# Designing a minibinder for a halobacterial restriction endonuclease

The target is a BglII/BstYI family type II restriction endonuclease from Halobacteria, or possibly one domain of it. All structures and binding effects described here come from computation, and none has been measured.

Target sequence: MRFKRESVNDGEKVFTQKFSSELDEIESVLSETLYQVKHTTEKGKEDQLIVDPVATNALLQDNLKSQGWELGVNVDTDDYSGGKDIDIYKNKIAGEIQFSHYTSLDSDMNRLERLYEGKLHLKGNRDVEAGVVIVVDSDMPSSNSVSHYGQALTRAAPQSLFVTPTLIYGIAAPEPGEEVVHNTYPSPRSRTLEDSRKINFKQTYPIDQADFDAYTDN

Starting binder, 88 residues: MTVKELKKEAKKVNKKLEKLVKKLSKKEGGKITQEEYENKKLIIKVNEFNIRQLLKDLKDEKDIKEAKEHLKVMEKLEKLLEKIEKER

The site includes a target helix carrying Ala55, Ala58 and Asp62, and a loop and strand running from about Ser190 to Lys198. The binder meets it mainly with helix 2, with further contacts from helix 1 and the N-terminus.

Each variant is compared with the parent, the best design so far. Changed residues are the binder's, and the residues they touch are the target's.

## I43R+N47D

Problem: In helix 2, Ile43 packs against Leu193, Asp195 and Ser196. Asn47 touches Thr192 and Leu193 and hydrogen-bonds to the Leu193 backbone. Would I43R+N47D help or hurt the predicted interaction?

Solution: Neither, really, and the parent stays. The pose shifts and Asp47 only grazes Thr192, but Arg43 now bonds to the Leu193 backbone, which may compensate.

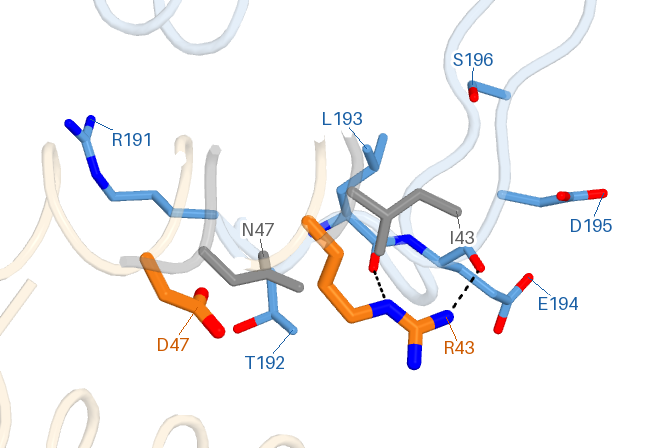
I43R+N47D beside target Arg191 to Ser196, with old side chains gray, new ones orange and target residues blue. Dashes in these pictures mark polar contacts in a single prediction; the text follows the consensus of the predictions, so the two can differ.

## E35W+K45H

Problem: In helix 2, Glu35 brushes Lys198, and Lys45 forms a salt bridge with Asp62. Is predicted binding gained or reduced with E35W+K45H?

Solution: Greatly reduced. Trp35 lies against Val181, Arg197 and Lys198, and His45 hydrogen-bonds to Asp62. Histidine is mostly uncharged, so the lost salt bridge may matter, as may the loss of an acid near Lys198.

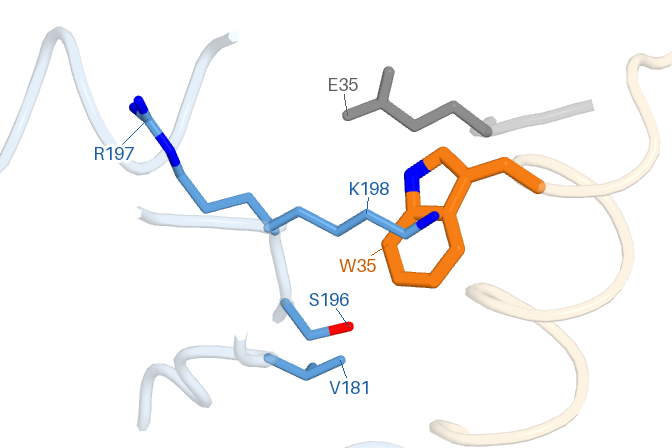
E35W with target Val181, Ser196, Arg197 and Lys198.

## F49S+K56Y

Problem: Further along helix 2, Phe49 rests on Asn57, Ala58 and Gln61, while Lys56 pairs with Asp85. Weaker or stronger in the model: the binder with F49S+K56Y?

Solution: Much weaker. Ser49 reaches only Ala58. Tyr56 touches Lys84 and Asp85 and bonds to the Asp85 backbone. Losing both a broad ring and a charge pair probably outweighs that bond.

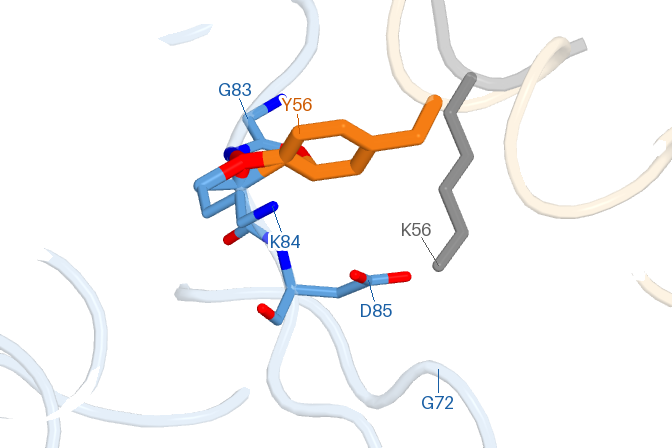
K56Y with target Gly72, Gly83, Lys84 and Asp85.

## E9R+L42M

Problem: Glu9 in helix 1 hydrogen-bonds to Ser190 and Thr192, and Leu42 in helix 2 contacts Leu59. Would E9R+L42M be expected to help or hurt?

Solution: Hurt. Met42 keeps Leu59 and adds Leu193, while Arg9 touches Pro186 and Thr192 without hydrogen bonds. Those two hydroxyl groups may prefer a carboxylate partner.

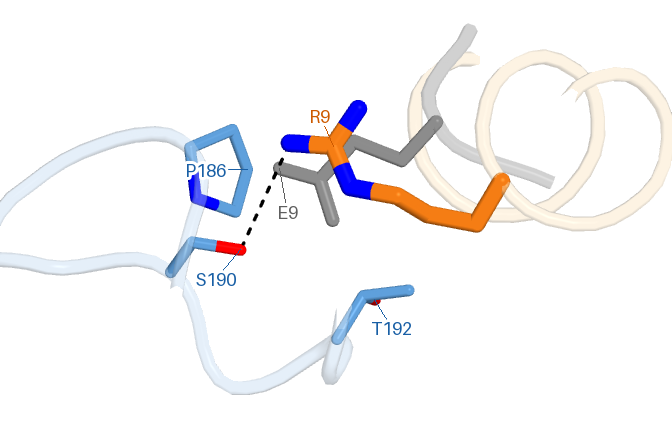
E9R with target Pro186, Ser190 and Thr192, the old binder laid onto the new pose.

## E38D+F49D

Problem: Glu38 in helix 2 forms a salt bridge with Lys198, and Phe49 covers Asn57, Ala58 and Gln61. Is computed binding gained or reduced with E38D+F49D?

Solution: Sharply reduced. The model cannot place this binder reliably, so its contacts are unknown. A small charged group is plausibly a poor substitute for a ring lying on the target helix.

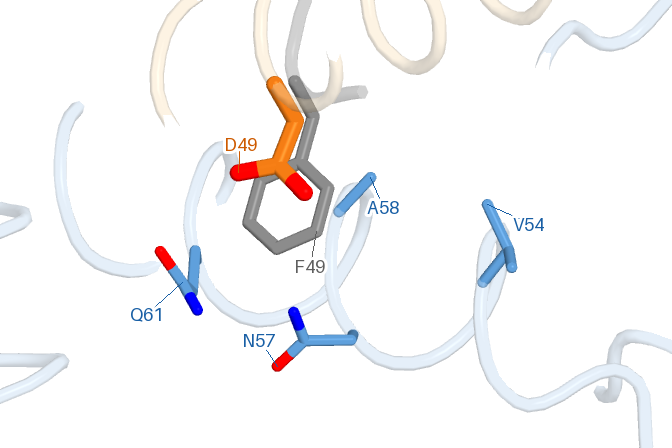
F49D with target Val54, Asn57, Ala58 and Gln61.

## N39S+L42T

Problem: In helix 2, Asn39 hydrogen-bonds to the Ser196 backbone, and Leu42 contacts Leu59. Is the binder with N39S+L42T predicted to be weaker or stronger?

Solution: Stronger, and it becomes the parent. Ser39 keeps the backbone bond, and Thr42 touches Ser196 instead of Leu59. Smaller polar side chains may fit the target strand more comfortably, though neither change is tested alone.

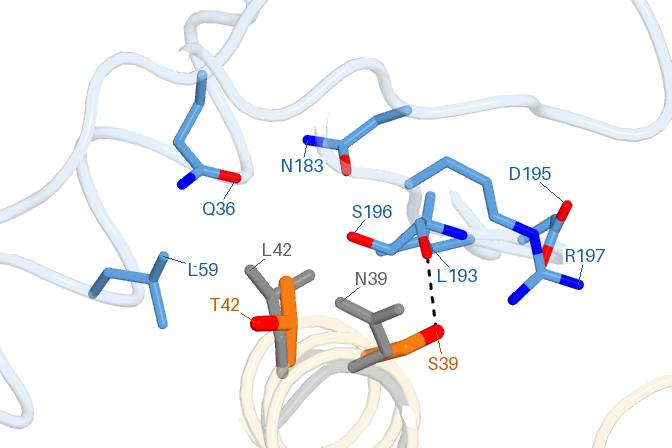
N39S+L42T with target residues including Leu59, Leu193 and Ser196.

## K12R+E38Q

Problem: Lys12 in helix 1 has no lasting target contact, and Glu38 pairs with Lys198. Would K12R+E38Q help or hurt the modelled interaction?

Solution: Neither, so the parent stands. Arg12 touches Pro186 and forms a salt bridge with Glu194, while Gln38 loses steady contact. One charge pair may simply replace another.

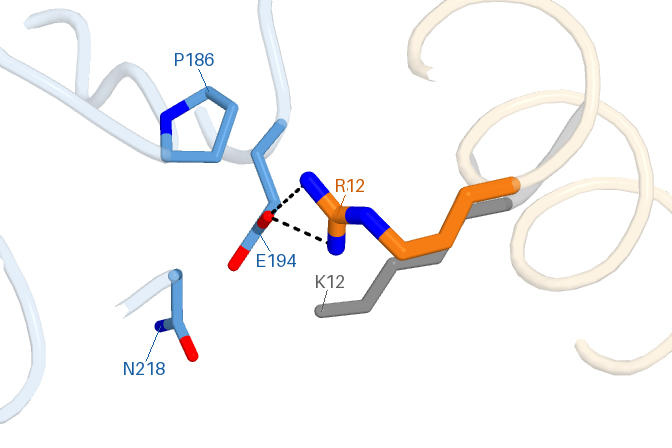
K12R with target Pro186, Glu194 and Asn218.

## E38D+I43V

Problem: Glu38 pairs with Lys198, and Ile43 sits against Leu193 and Asp195. Is predicted binding gained or reduced with E38D+I43V?

Solution: Neither; it is about unchanged, and the parent stays. Asp38 retains the salt bridge, and Val43 keeps both contacts and adds Glu194. Each is shorter but chemically similar, which likely explains the tolerance. This also points to F49D as the likelier culprit in E38D+F49D.

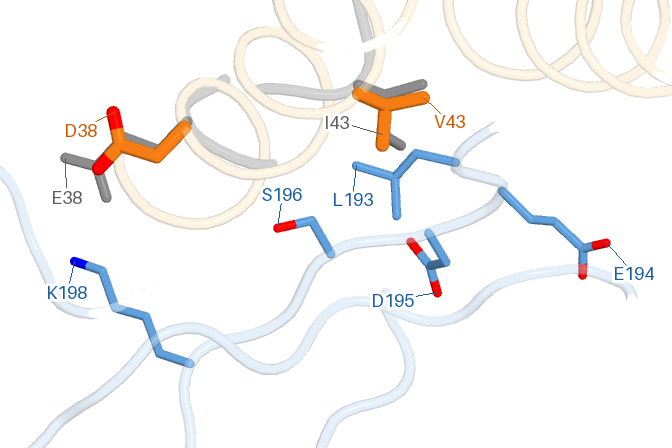
E38D+I43V with target Leu193 to Ser196 and Lys198.

## L6N+F49D

Problem: Leu6 in helix 1 makes no consistent target contact, and Phe49 in this parent lies on Asn57 and Ala58. Weaker or stronger by prediction: the binder with L6N+F49D?

Solution: Weaker. Asn6 only skims Ser190, and Asp49 touches just Ala58. Lost ring packing is again a likely cause, although a polar residue at 6 could also disturb the binder itself.

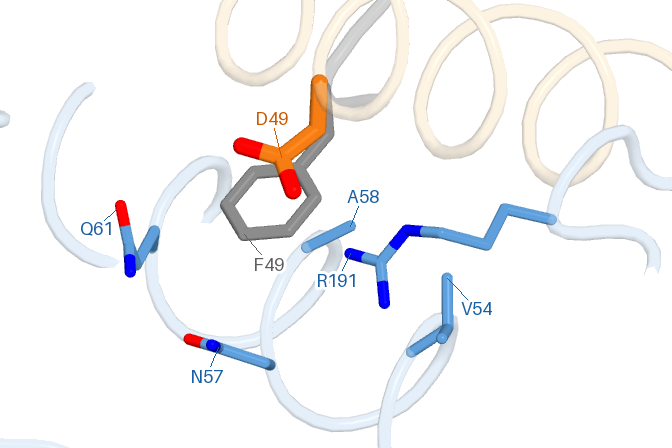
F49D with target Val54, Asn57, Ala58, Gln61 and Arg191.

## E9D+I43S

Problem: Glu9 packs against Thr192, and Ile43 against Leu193 and Asp195. Would E9D+I43S help or hurt the computed interaction?

Solution: Hurt. Asp9 still touches Thr192 and hydrogen-bonds to Ser190, but Ser43 keeps only Leu193. Serine may offer too little surface to cover the strand, and the shorter acid may also contribute.

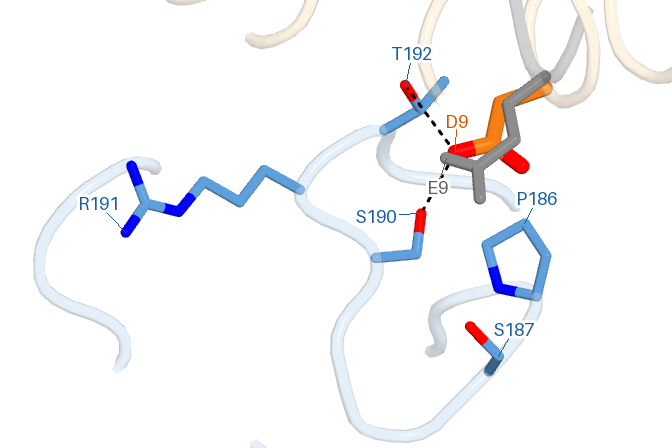
E9D with target Pro186, Ser187 and Ser190 to Thr192.

## M1Q+E38R

Problem: Met1, at the binder's N-terminus, leans on Arg191, and Glu38 pairs with Lys198. Is binding expected to be gained or reduced with M1Q+E38R?

Solution: Gained, making this the parent. Gln1 hydrogen-bonds to Thr192 and the Arg191 backbone. Arg38 packs against Val181 and Lys198 and bonds to both the side chain and backbone of Ser196. Binder Glu35 also gains a bond to the Lys198 backbone. Together these apparently outweigh placing a positive charge near Lys198.

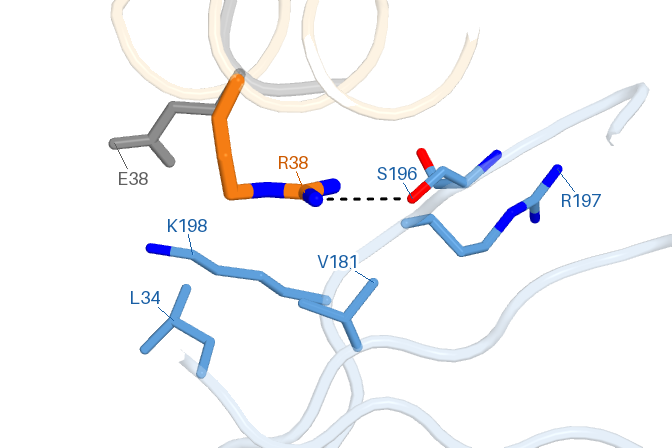
E38R with target Leu34, Val181 and Ser196 to Lys198.

## S39N+F49H

Problem: Ser39 bonds to the Ser196 backbone, and Phe49 now spans Val54, Asn57 and Ala58. Weaker or stronger in the model: the binder with S39N+F49H?

Solution: Far weaker. Asn39 keeps the backbone bond, but His49 touches Ala58 and Gln61, leaving Val54 and Asn57. Binder Gln1 loses both hydrogen bonds. A smaller, more polar ring probably suits this patch less, though restoring Asn39 may share the blame.

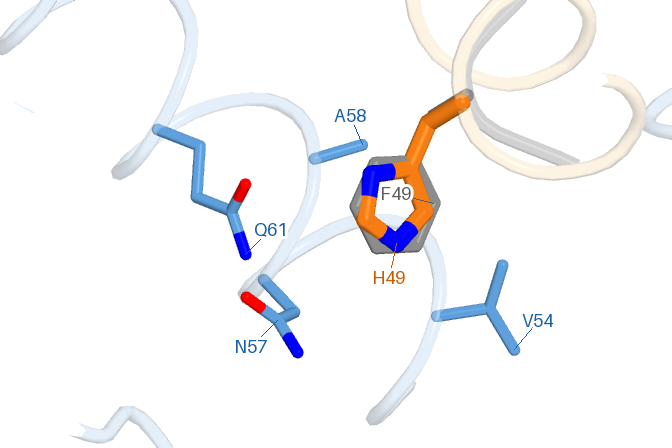
F49H with target Val54, Asn57, Ala58 and Gln61.

## L6F+E35M

Problem: Leu6 grazes Thr192, while Glu35 touches Lys198 and hydrogen-bonds to its backbone. Would L6F+E35M help or hurt predicted binding?

Solution: Hurt, badly. Phe6 remains at the fringe, and Met35 touches Lys198 without the bond. Binder Gln1 and Glu9 lose their bonds to Thr192, and binder Arg38 leaves Val181. The acid at 35 may help hold the wider interface in place.

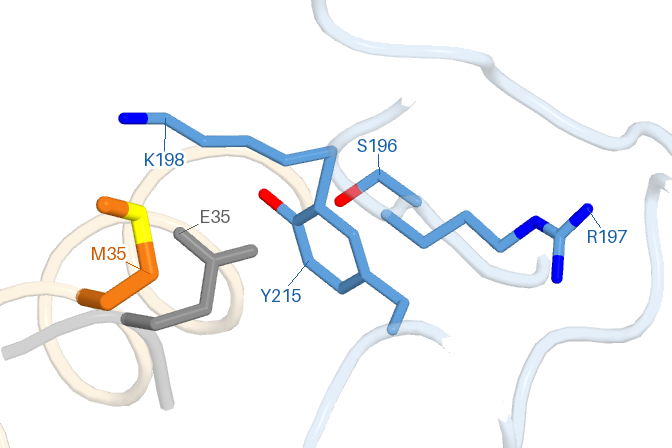
E35M with target Ser196 to Lys198 and Tyr215.

## E35L+S39V

Problem: Glu35 and Ser39 hydrogen-bond to the backbone of Lys198 and Ser196, respectively. Is modelled binding gained or reduced with E35L+S39V?

Solution: Reduced. Leu35 contacts Leu34 and Lys198, and Val39 contacts Val181, Ser196 and Arg197. Both backbone bonds vanish, as does the one from binder Arg38. Nonpolar packing seems a poor trade along a strand whose backbone offers polar partners.

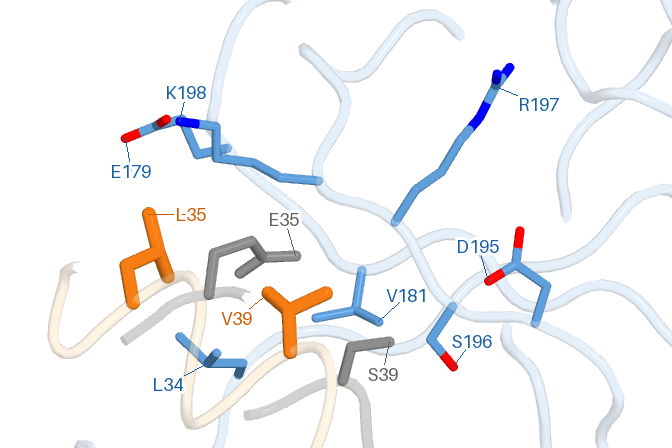
E35L+S39V with target residues including Leu34, Val181 and Ser196 to Lys198.

## E9D+E35V

Problem: Glu9 touches Pro186 and bonds to Ser190 and Thr192, while Glu35 bonds to the Lys198 backbone. Should the binder with E9D+E35V be weaker or stronger by prediction?

Solution: Weaker. Asp9 keeps the Ser190 bond but loses the one to Thr192, perhaps for lack of reach. Val35 leaves Lys198 and merely brushes Asn218. Either loss could be responsible.

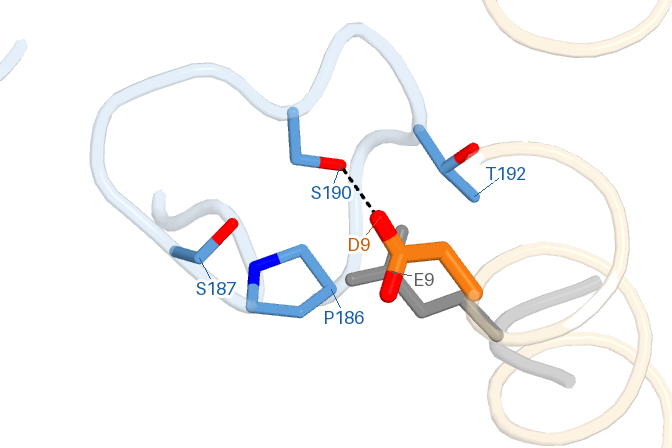
E9D with target Pro186, Ser187, Ser190 and Thr192.

## L6W+A10L

Problem: Leu6 and Ala10, a turn apart in helix 1, both make only faint contact with Thr192. Would L6W+A10L be expected to help or hurt?

Solution: Help, and this variant becomes the parent. Trp6 skims Arg191 and Thr192, and Leu10 skims Thr192. Binder Asn50 now bonds to the Arg191 backbone, while binder Gln1 loses its Thr192 bond. These contacts do not explain the gain; better packing within the binder is one possibility.

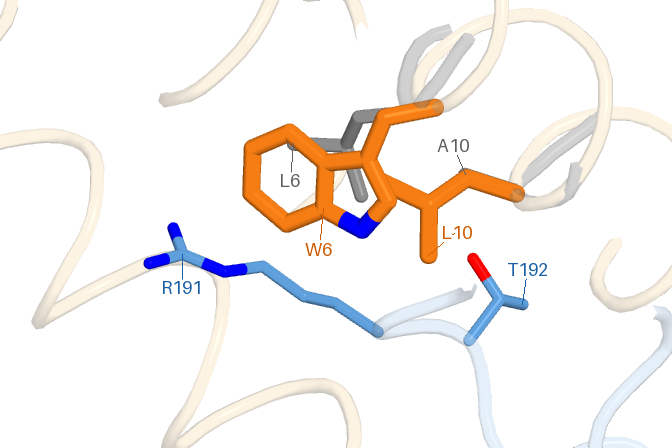
L6W+A10L with target Arg191 and Thr192.

## F49Y+E87A

Problem: Phe49 lies across Val54, Asn57 and Ala58, and Glu87 in helix 3 has no stable target contact. Is predicted binding gained or reduced with F49Y+E87A?

Solution: Neither; it is essentially unchanged, and the parent stays. Tyr49 preserves the packing and adds a hydrogen bond to Asn57, while Ala87 also lacks stable contact. The shared six-membered ring seems to matter more than the hydroxyl.

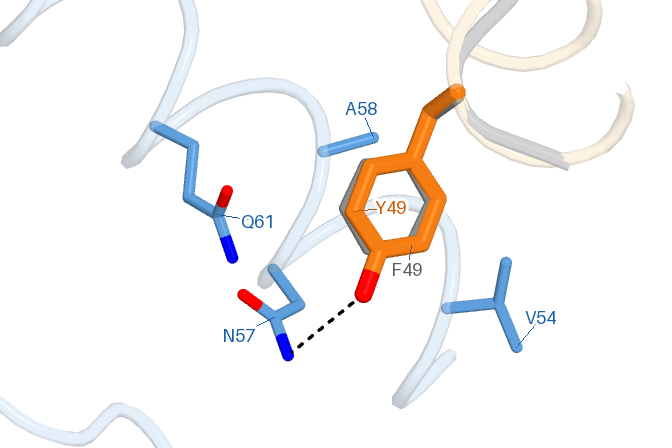
F49Y with target Val54, Asn57, Ala58 and Gln61.

## The best design

The best design carries N39S+L42T, M1Q+E38R and L6W+A10L. It is predicted to bind far better than the starting binder, and its interface is modelled with confidence.

Final sequence: QTVKEWKKELKKVNKKLEKLVKKLSKKEGGKITQEEYRSKKTIIKVNEFNIRQLLKDLKDEKDIKEAKEHLKVMEKLEKLLEKIEKER

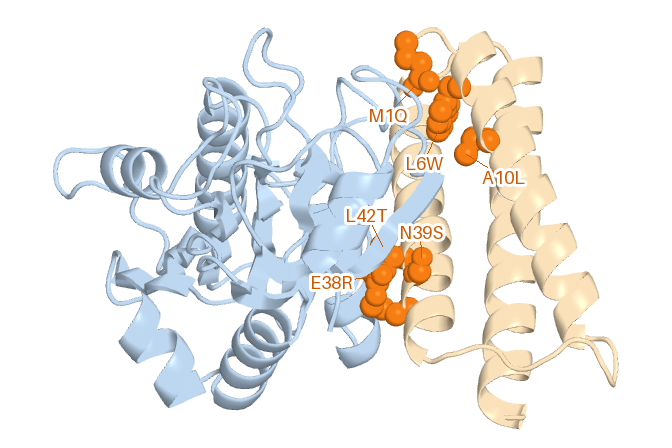
The final complex, target pale blue and binder pale orange, with side chains that differ from the start as orange spheres.

## What this target wants from a binder

Because every change is tested in a pair, preferences at single positions are inferences.

Along the target's Arg191 to Lys198 stretch, the predictions favor side chains that hydrogen-bond to its backbone: binder Gln1, Glu35, Arg38, Ser39, Asn47 and Asn50. They also favor small, polar Thr42 beside target Ser196, and full-length Glu9 reaching target Ser190 and Thr192. Binder position 43 accepts isoleucine, valine or, with a shifted pose, arginine.

On the target helix, the predictions favor phenylalanine or tyrosine at binder position 49, with binder Val46 packed against target Ala55 and Leu193. Binder Lys45 and Lys56 supply salt bridges to target Asp62 and Asp85. The bulky binder pair Trp6 and Leu10 is favored too, despite little direct contact.

The predictions argue against hydrophobic residues at binder position 35 or 39, serine, aspartate or histidine at 49, aspartate or arginine at 9, serine at 43, and replacing Lys45 or Lys56. Here, extra nonpolar contact is not predicted to pay when it costs a hydrogen bond to the target's backbone.